# Antibody Fv variants against a bacterial SnoaL-like domain-containing protein

Target, the SnoaL-like domain-containing protein: MADTDLESTLPAAVRALLDATNAGDLDGFLGAFTTSGVVDDWGREFRGEDIRRWSDAEFLGKNVTLEVTAVHRDGDVTIVLATVGGDGFNGPSTFGFAVEEGRISSMTIRA

Starting Fv, numbered sequentially along each chain: VH: QVQLQESGPGLVKPSETLSLTCTVSGGSLADALHSWIRQPPGKGLEWIGYIGTGGGHGYNPSLRSRVTISVDTSKNQFSLKLSSVTAADTAVYYCARLTKAATEDDEYEFIWGQGTMVTVSS VL: DIQMTQSPSSLSASVGDRVTITCQASQDFPGWVNWYQQKPGKAPKLLIYDNKHLQTGVPSRFSGSGSGTDFTFTISSLQPEDIATYYCQQWAPFQMTFGLGTKVDIK

Folding the sequences together gives this model.
Amino acid sequence: MADTDLESTLPAAVRALLDATNAGDLDGFLGAFTTSGVVDDWGREFRGEDIRRWSDAEFLGKNVTLEVTAVHRDGDVTIVLATVGGDGFNGPSTFGFAVEEGRISSMTIRA
Amino acid sequence: QVQLQESGPGLVKPSETLSLTCTVSGGSLADALHSWIRQPPGKGLEWIGYIGTGGGHGYNPSLRSRVTISVDTSKNQFSLKLSSVTAADTAVYYCARLTKAATEDDEYEFIWGQGTMVTVSS
Amino acid sequence: DIQMTQSPSSLSASVGDRVTITCQASQDFPGWVNWYQQKPGKAPKLLIYDNKHLQTGVPSRFSGSGSGTDFTFTISSLQPEDIATYYCQQWAPFQMTFGLGTKVDIK
């Protein structure tokens, strides 16, 4: 289970997205984004229906799990360091989240 | 200017472990993905895997059970170990570096080493 | 796993000819294709990324197009220095699959 102290420092929208990811909940994952939200995976940008296609192929479809190891802020962006599990990428990764009106407007993935 | 150089034994016996090192000069390992790719003689390119500085990695599923990629930030190096080799593992091995260069223009910096030939022979 | 079927496997053309190489993915994927040039004895060089974007410093006679499962690489006017093998590559973080290559020669 994720560390509740670290999770308490997350914006509600970010925590909802992480929980949906760990539950394999595609509808919850997609619902966490704003209408114009973007996933930026090492410079590949996915919007709208393309987020679902990307997630089916490379994220939830790979049974990704995220164990948060650190949280900090860089301006309005919440930086989440997590250990990634699943059938693809494994190990530490850095996620950046921007929130607008209680939803994720941007999710960036870097090493 | 970032440059990559492969090093390691050019000859490995069947059933042993192939071990290569890639040294990065002119830049750090940070904020980059570093990869191993190979090319058997007269054949195409085959991706082996990549690693980020923190140790997060991804491996080609067809090789995953035999591959370990590691990073050593103190030496500015990353490495490949491929276990239980056969003649099918004879190839030129390349290391490579991917960075997202600027925040705009979607430009990537893809840098490859010169390659090193590894022969698996009894 | 996605396979990238590249054709033709080889071709010969005259200087100034238009050269077209195709690459077909075995299934739809969130579609990034890169194109590389490899000259004998050298490492591959990235020419085109994200299906159609020209890498800085690459001559404009090189171009790429396509989406979904069908991708095309074009040399608008073949030059002697373009003798090389060209590879398409499906780029995904956990699986980076190359085509088998197209060897381009001058007649």

Every structure and every effect on binding described here came from computation, not experiment.

## CDR-H2 and the light-chain loops

The first variant combined heavy-chain G54N with light-chain F94R. The glycine had grazed target P92, and the phenylalanine had rested on target F89. The pair was predicted to enhance affinity and was carried forward. N54 lay against target P92 and A111, while R94 touched target W42 and F89 and formed a salt bridge with target D41. Light-chain D50 also paired with target R44. Added packing and complementary charges probably helped, though neither mutation was tested alone.

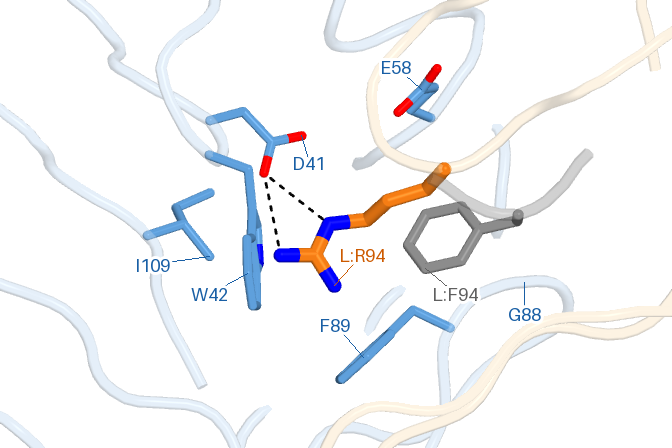
Light-chain F94R, with the old side chain gray, the new one orange, and target residues including D41, W42 and F89 blue. Here and below, any dashes link polar atoms that lie close in one sampled model; the text goes by what most predictions agree on, which may be fewer bonds.

Next came heavy-chain D105S, at a position without steady target contact, and light-chain P30Y, replacing a proline against target F46, D50, R53 and W54. Bearing both, the binder was predicted to bind less strongly than the best design so far. Y30 hydrogen-bonded to target D50 and touched R44 and F46, but not R53 or W54. The light-chain D50 salt bridge also disappeared, so the losses may have outweighed the new bond in this setting.

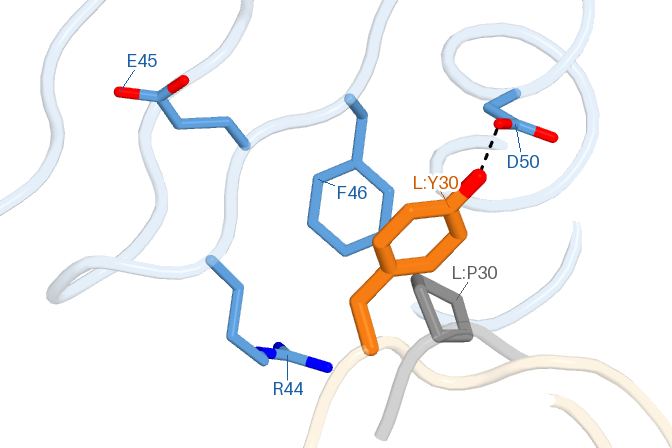
Light-chain P30Y near target R44, F46 and D50, with the old binder laid onto the new pose.

Heavy-chain N54V and light-chain D28Y changed the asparagine on target P92 and A111 and an aspartate salt-bridged to target R53. Put simply, the modelled binder stuck far less tightly. It could not be placed reliably on the target, so the removed charge pair was only a possible cause.

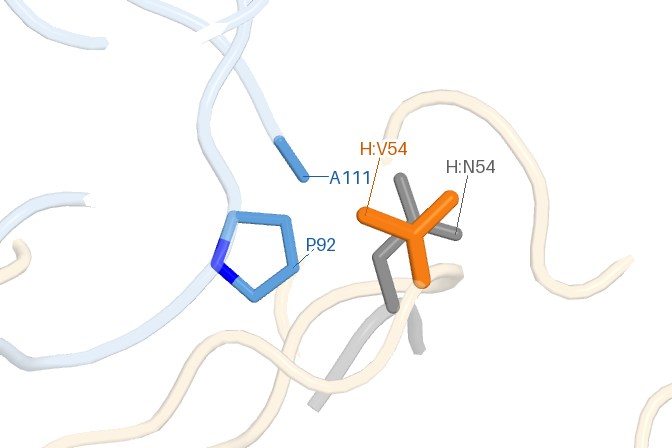
Heavy-chain N54V with target P92 and A111.

Heavy-chain N54D altered the same asparagine, alongside light-chain D50S at the aspartate paired with target R44. The prediction for this variant was much worse binding. D54 kept target P92 but lost A111, and S50 made no steady contact. Losing the salt bridge, or putting a charge beside nonpolar residues, could have been responsible.

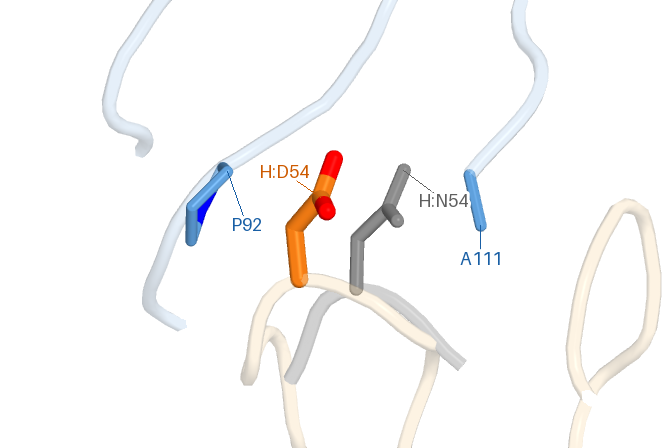
Heavy-chain N54D with target P92 and A111.

## CDR-H1 and its partner loops

Heavy-chain L33V shortened a leucine lying on target W42, while light-chain D50E lengthened the acidic partner of target R44. The sequence containing both was computed to bind far more loosely. No dependable complex emerged to show whether either change in reach mattered.

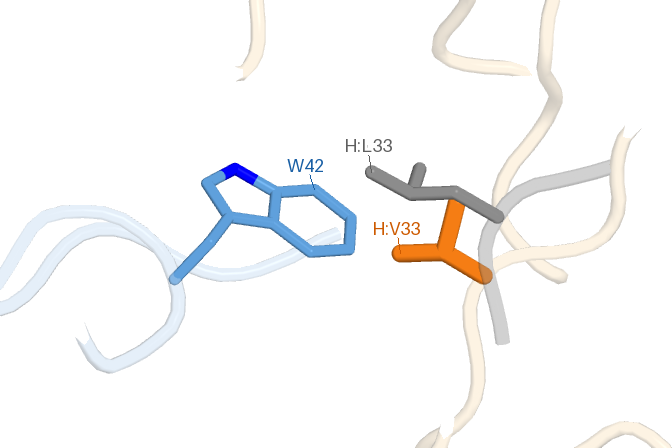
Heavy-chain L33V with target W42.

Heavy-chain D31S and light-chain Q95F changed peripheral residues: the aspartate had brushed target W42, and the glutamine target A57, E58 and K62. Together they reduced predicted affinity. Neither replacement made steady contact, and heavy-chain Y108 traded its hydrogen bond to the target W42 backbone for one to R44. Phenylalanine may have been a poor match for the charged patch nearby.

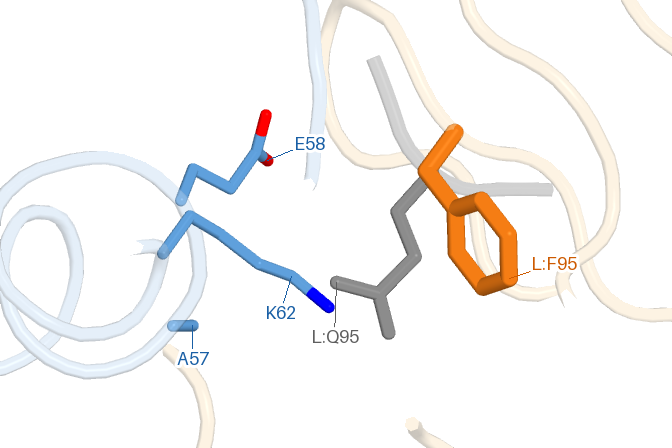
Light-chain Q95F with target A57, E58 and K62.

Heavy-chain D31V and N54L put hydrophobic side chains in place of polar ones, the first near target W42 and the second on target P92 and A111. With these mutations, the binder was expected to bind far less strongly. Its placement was too uncertain for contacts to explain why.

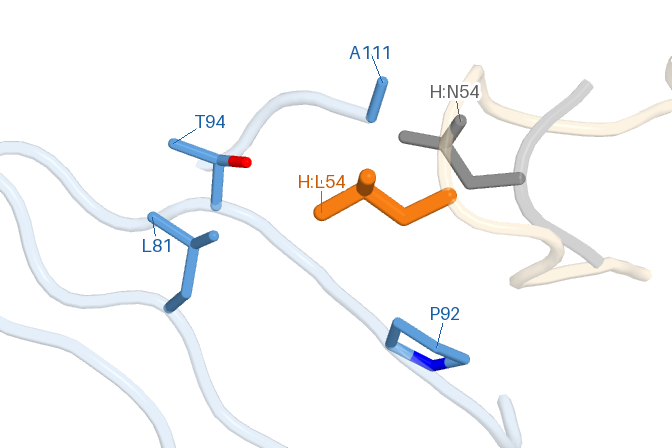
Heavy-chain N54L with target L81, P92, T94 and A111.

## Around target F89, E58 and R44

Heavy-chain G52L added a side chain where there had been no steady contact, and light-chain A92T enlarged an alanine resting on target E58. In short, the binder was predicted to stick more tightly, and this became the best design so far. L52 reached target F89, while T92 hydrogen-bonded to target E58 and touched R44. Covering an aromatic ring and giving a carboxylate a hydroxyl partner plausibly outweighed the contacts lost by heavy-chain Y108 and light-chain W32.

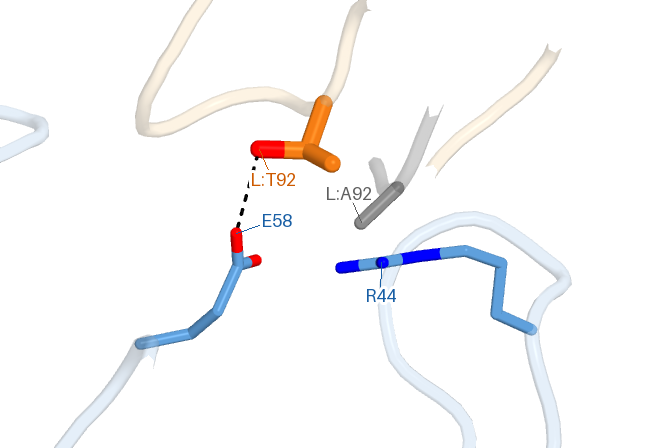
Light-chain A92T with target R44 and E58.

Light-chain F29L and G31N replaced residues that had only skimmed target R53 and R44, respectively. The computed result was worse binding. L29 stayed marginal and N31 found no steady partner. Elsewhere, light-chain T92 and P93 lost some packing while light-chain D50 gained a salt bridge to target R44, a mixed picture that did not clearly explain the decline.

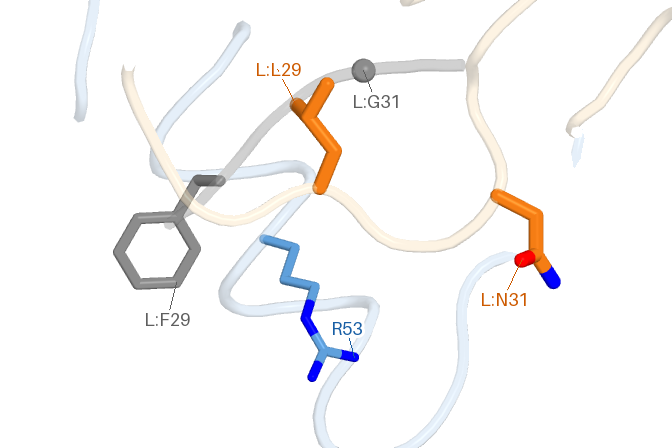
Light-chain F29L and G31N near target R53, with the old binder laid onto the new pose.

Heavy-chain H57L was paired with light-chain R94K. The histidine had lain against target N90, with a hydrogen bond between their backbones, and the arginine by now bridged target D41 and E58. This sequence bound much more loosely in the model. L57 kept only the backbone bond, K94 kept only the D41 bridge of the two, and heavy-chain R64 lost a hydrogen bond to the target D87 backbone. Arginine's broad charged group may span two carboxylates better than lysine's amine, though the lost N90 packing could also have counted.

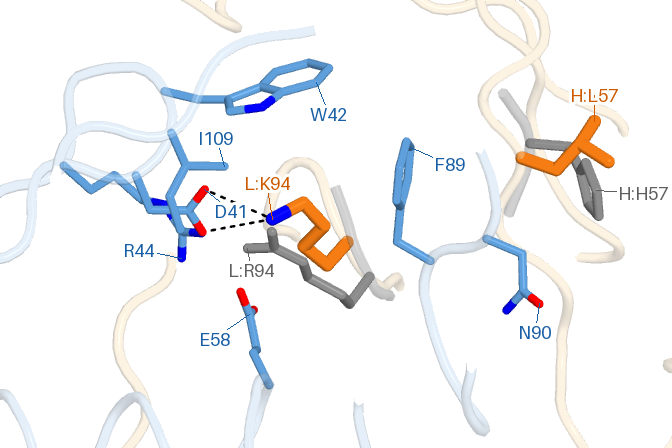
Light-chain R94K and heavy-chain H57L with target residues including D41, E58, F89 and N90.

## CDR-L1 and the heavy-chain loops

Heavy-chain G58A came with a second try of light-chain P30Y. At this stage the glycine only grazed target G88, and the proline only grazed target R44. The combination was predicted to enhance affinity and was kept. Y30 lay against target F46 and D50 and hydrogen-bonded to the latter, while A58 remained peripheral. Light-chain F29 gained contacts with target R44 and A57, and heavy-chain K100 settled on target W42. The proline had less to lose than before, which might explain the reversal, but the accompanying mutation also differed.

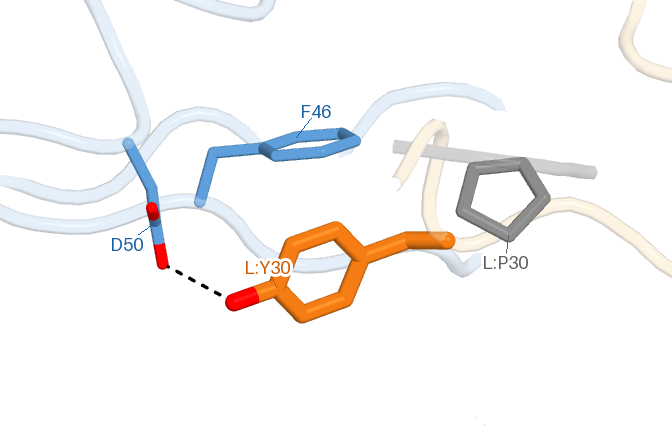
Light-chain P30Y with target F46 and D50.

Heavy-chain L33Y changed the leucine on target W42, and light-chain F29G changed a residue that touched target A57 and bonded to target R44 through its backbone. Carrying these, the binder was predicted to bind less strongly. Y33 still met W42 and G29 kept the backbone bond, but the A57 contact vanished, as did the packing of heavy-chain K100 on W42. Reduced packing was a likely cause.

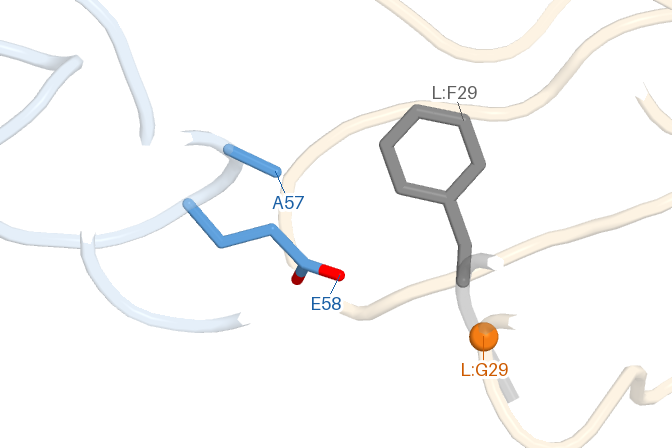
Light-chain F29G with target A57 and E58.

Heavy-chain H57Y and K100P replaced the histidine on target N90 and a lysine that lay on target W42 and bonded to its backbone. Put simply, the modelled binder stuck about as before, and the variant was not adopted. Y57 preserved both N90 interactions, suggesting that another flat ring could serve there. P100 and heavy-chain L33 made no steady contact with W42, a loss that was either cheap or offset.

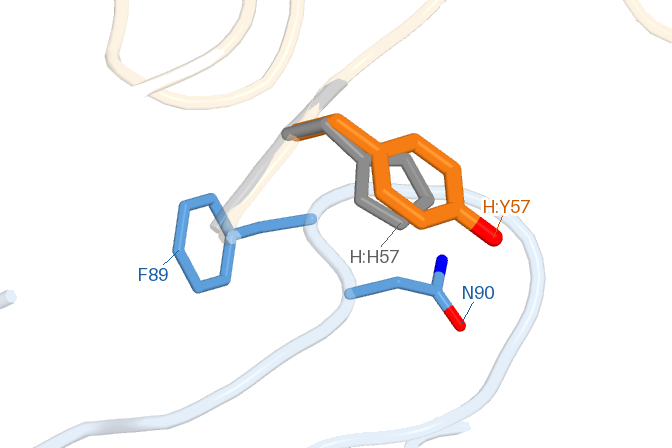
Heavy-chain H57Y with target F89 and N90.

Heavy-chain Y50E and G56S altered a tyrosine on target F89 and a glycine skimming target residues F89 to P92. Here the prediction was far worse binding. S56 touched F89 and bonded to the P92 backbone, but E50 made no steady contact, and heavy-chain L52 shifted from target F89 to W42. Swapping an aromatic ring for a charge probably disrupted this hydrophobic cluster.

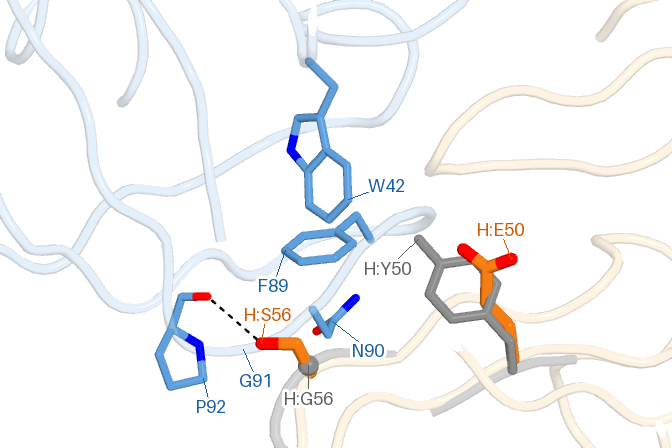
Heavy-chain G56S and Y50E with target W42 and F89 through P92.

Light-chain Y30I and W32Y changed the tyrosine on target F46 and D50 and a tryptophan on target W42 and R44. The sequence containing them bound with roughly unchanged predicted tightness, so the best design so far stood. I30 retained the packing without the hydrogen bond, suggesting that bond was dispensable. Y32 lost steady contact, perhaps compensated by light-chain W91 reaching target W42.

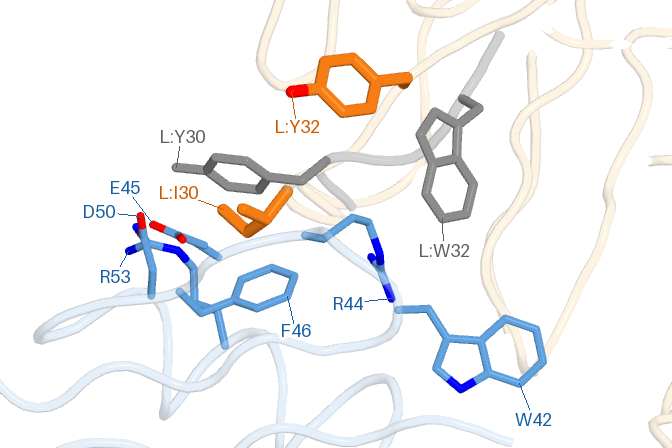
Light-chain Y30I and W32Y with target residues including W42, R44, F46 and D50.

Heavy-chain G56I and A58P replaced two small residues lightly touching the target stretch from G88 to P92. The pair sharply reduced predicted affinity. No reliable arrangement was found, but added bulk or proline's rigidity might have disturbed the backbone bond between heavy-chain H57 and target N90.

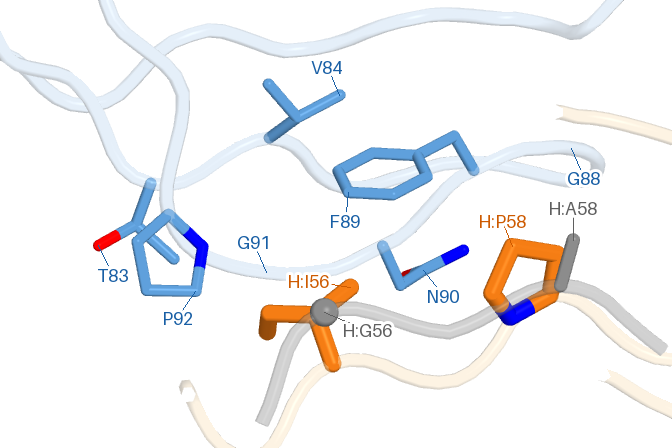
Heavy-chain G56I and A58P near target G88 through P92, with the variant laid onto the earlier design's pose.

## The whole interface

The best design overall carried heavy-chain G52L, G54N and G58A with light-chain P30Y, A92T and F94R. It was predicted to bind far better than the starting Fv, with a confidently modelled interface.

Final sequence: VH: QVQLQESGPGLVKPSETLSLTCTVSGGSLADALHSWIRQPPGKGLEWIGYILTNGGHAYNPSLRSRVTISVDTSKNQFSLKLSSVTAADTAVYYCARLTKAATEDDEYEFIWGQGTMVTVSS VL: DIQMTQSPSSLSASVGDRVTITCQASQDFYGWVNWYQQKPGKAPKLLIYDNKHLQTGVPSRFSGSGSGTDFTFTISSLQPEDIATYYCQQWTPRQMTFGLGTKVDIK

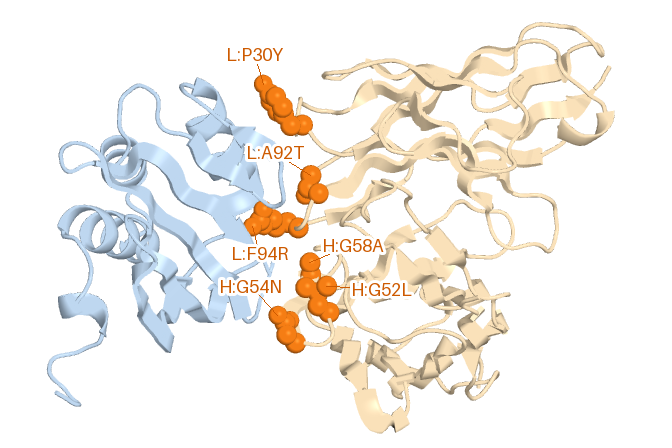
The final complex, with the target pale blue, the binder pale orange, and side chains that differ from the start as orange spheres.

Because mutations came in pairs, preferences at single positions remained inferences. On the heavy chain, the predictions favored aromatic or hydrophobic side chains at Y50 and L52 against target F89, and leucine at 33 beside target W42. They also favored a neutral, polar N54 on target P92 and a ring at 57 against target N90, flanked by small residues.

On the light chain, they favored arginine at 94 between target D41 and E58, a small hydrogen-bond donor at 92 for E58, and phenylalanine at 29 by target A57. Tyrosine or isoleucine served at 30 against target F46 once the other retained mutations were present.

The predictions argued against combinations that put a charge at heavy-chain 50, replaced heavy-chain N54 with valine, leucine or aspartate, or crowded and stiffened heavy-chain 56 and 58. They also disfavored those that exchanged light-chain R94 for lysine or altered light-chain D28 or D50 while these were paired with target arginines.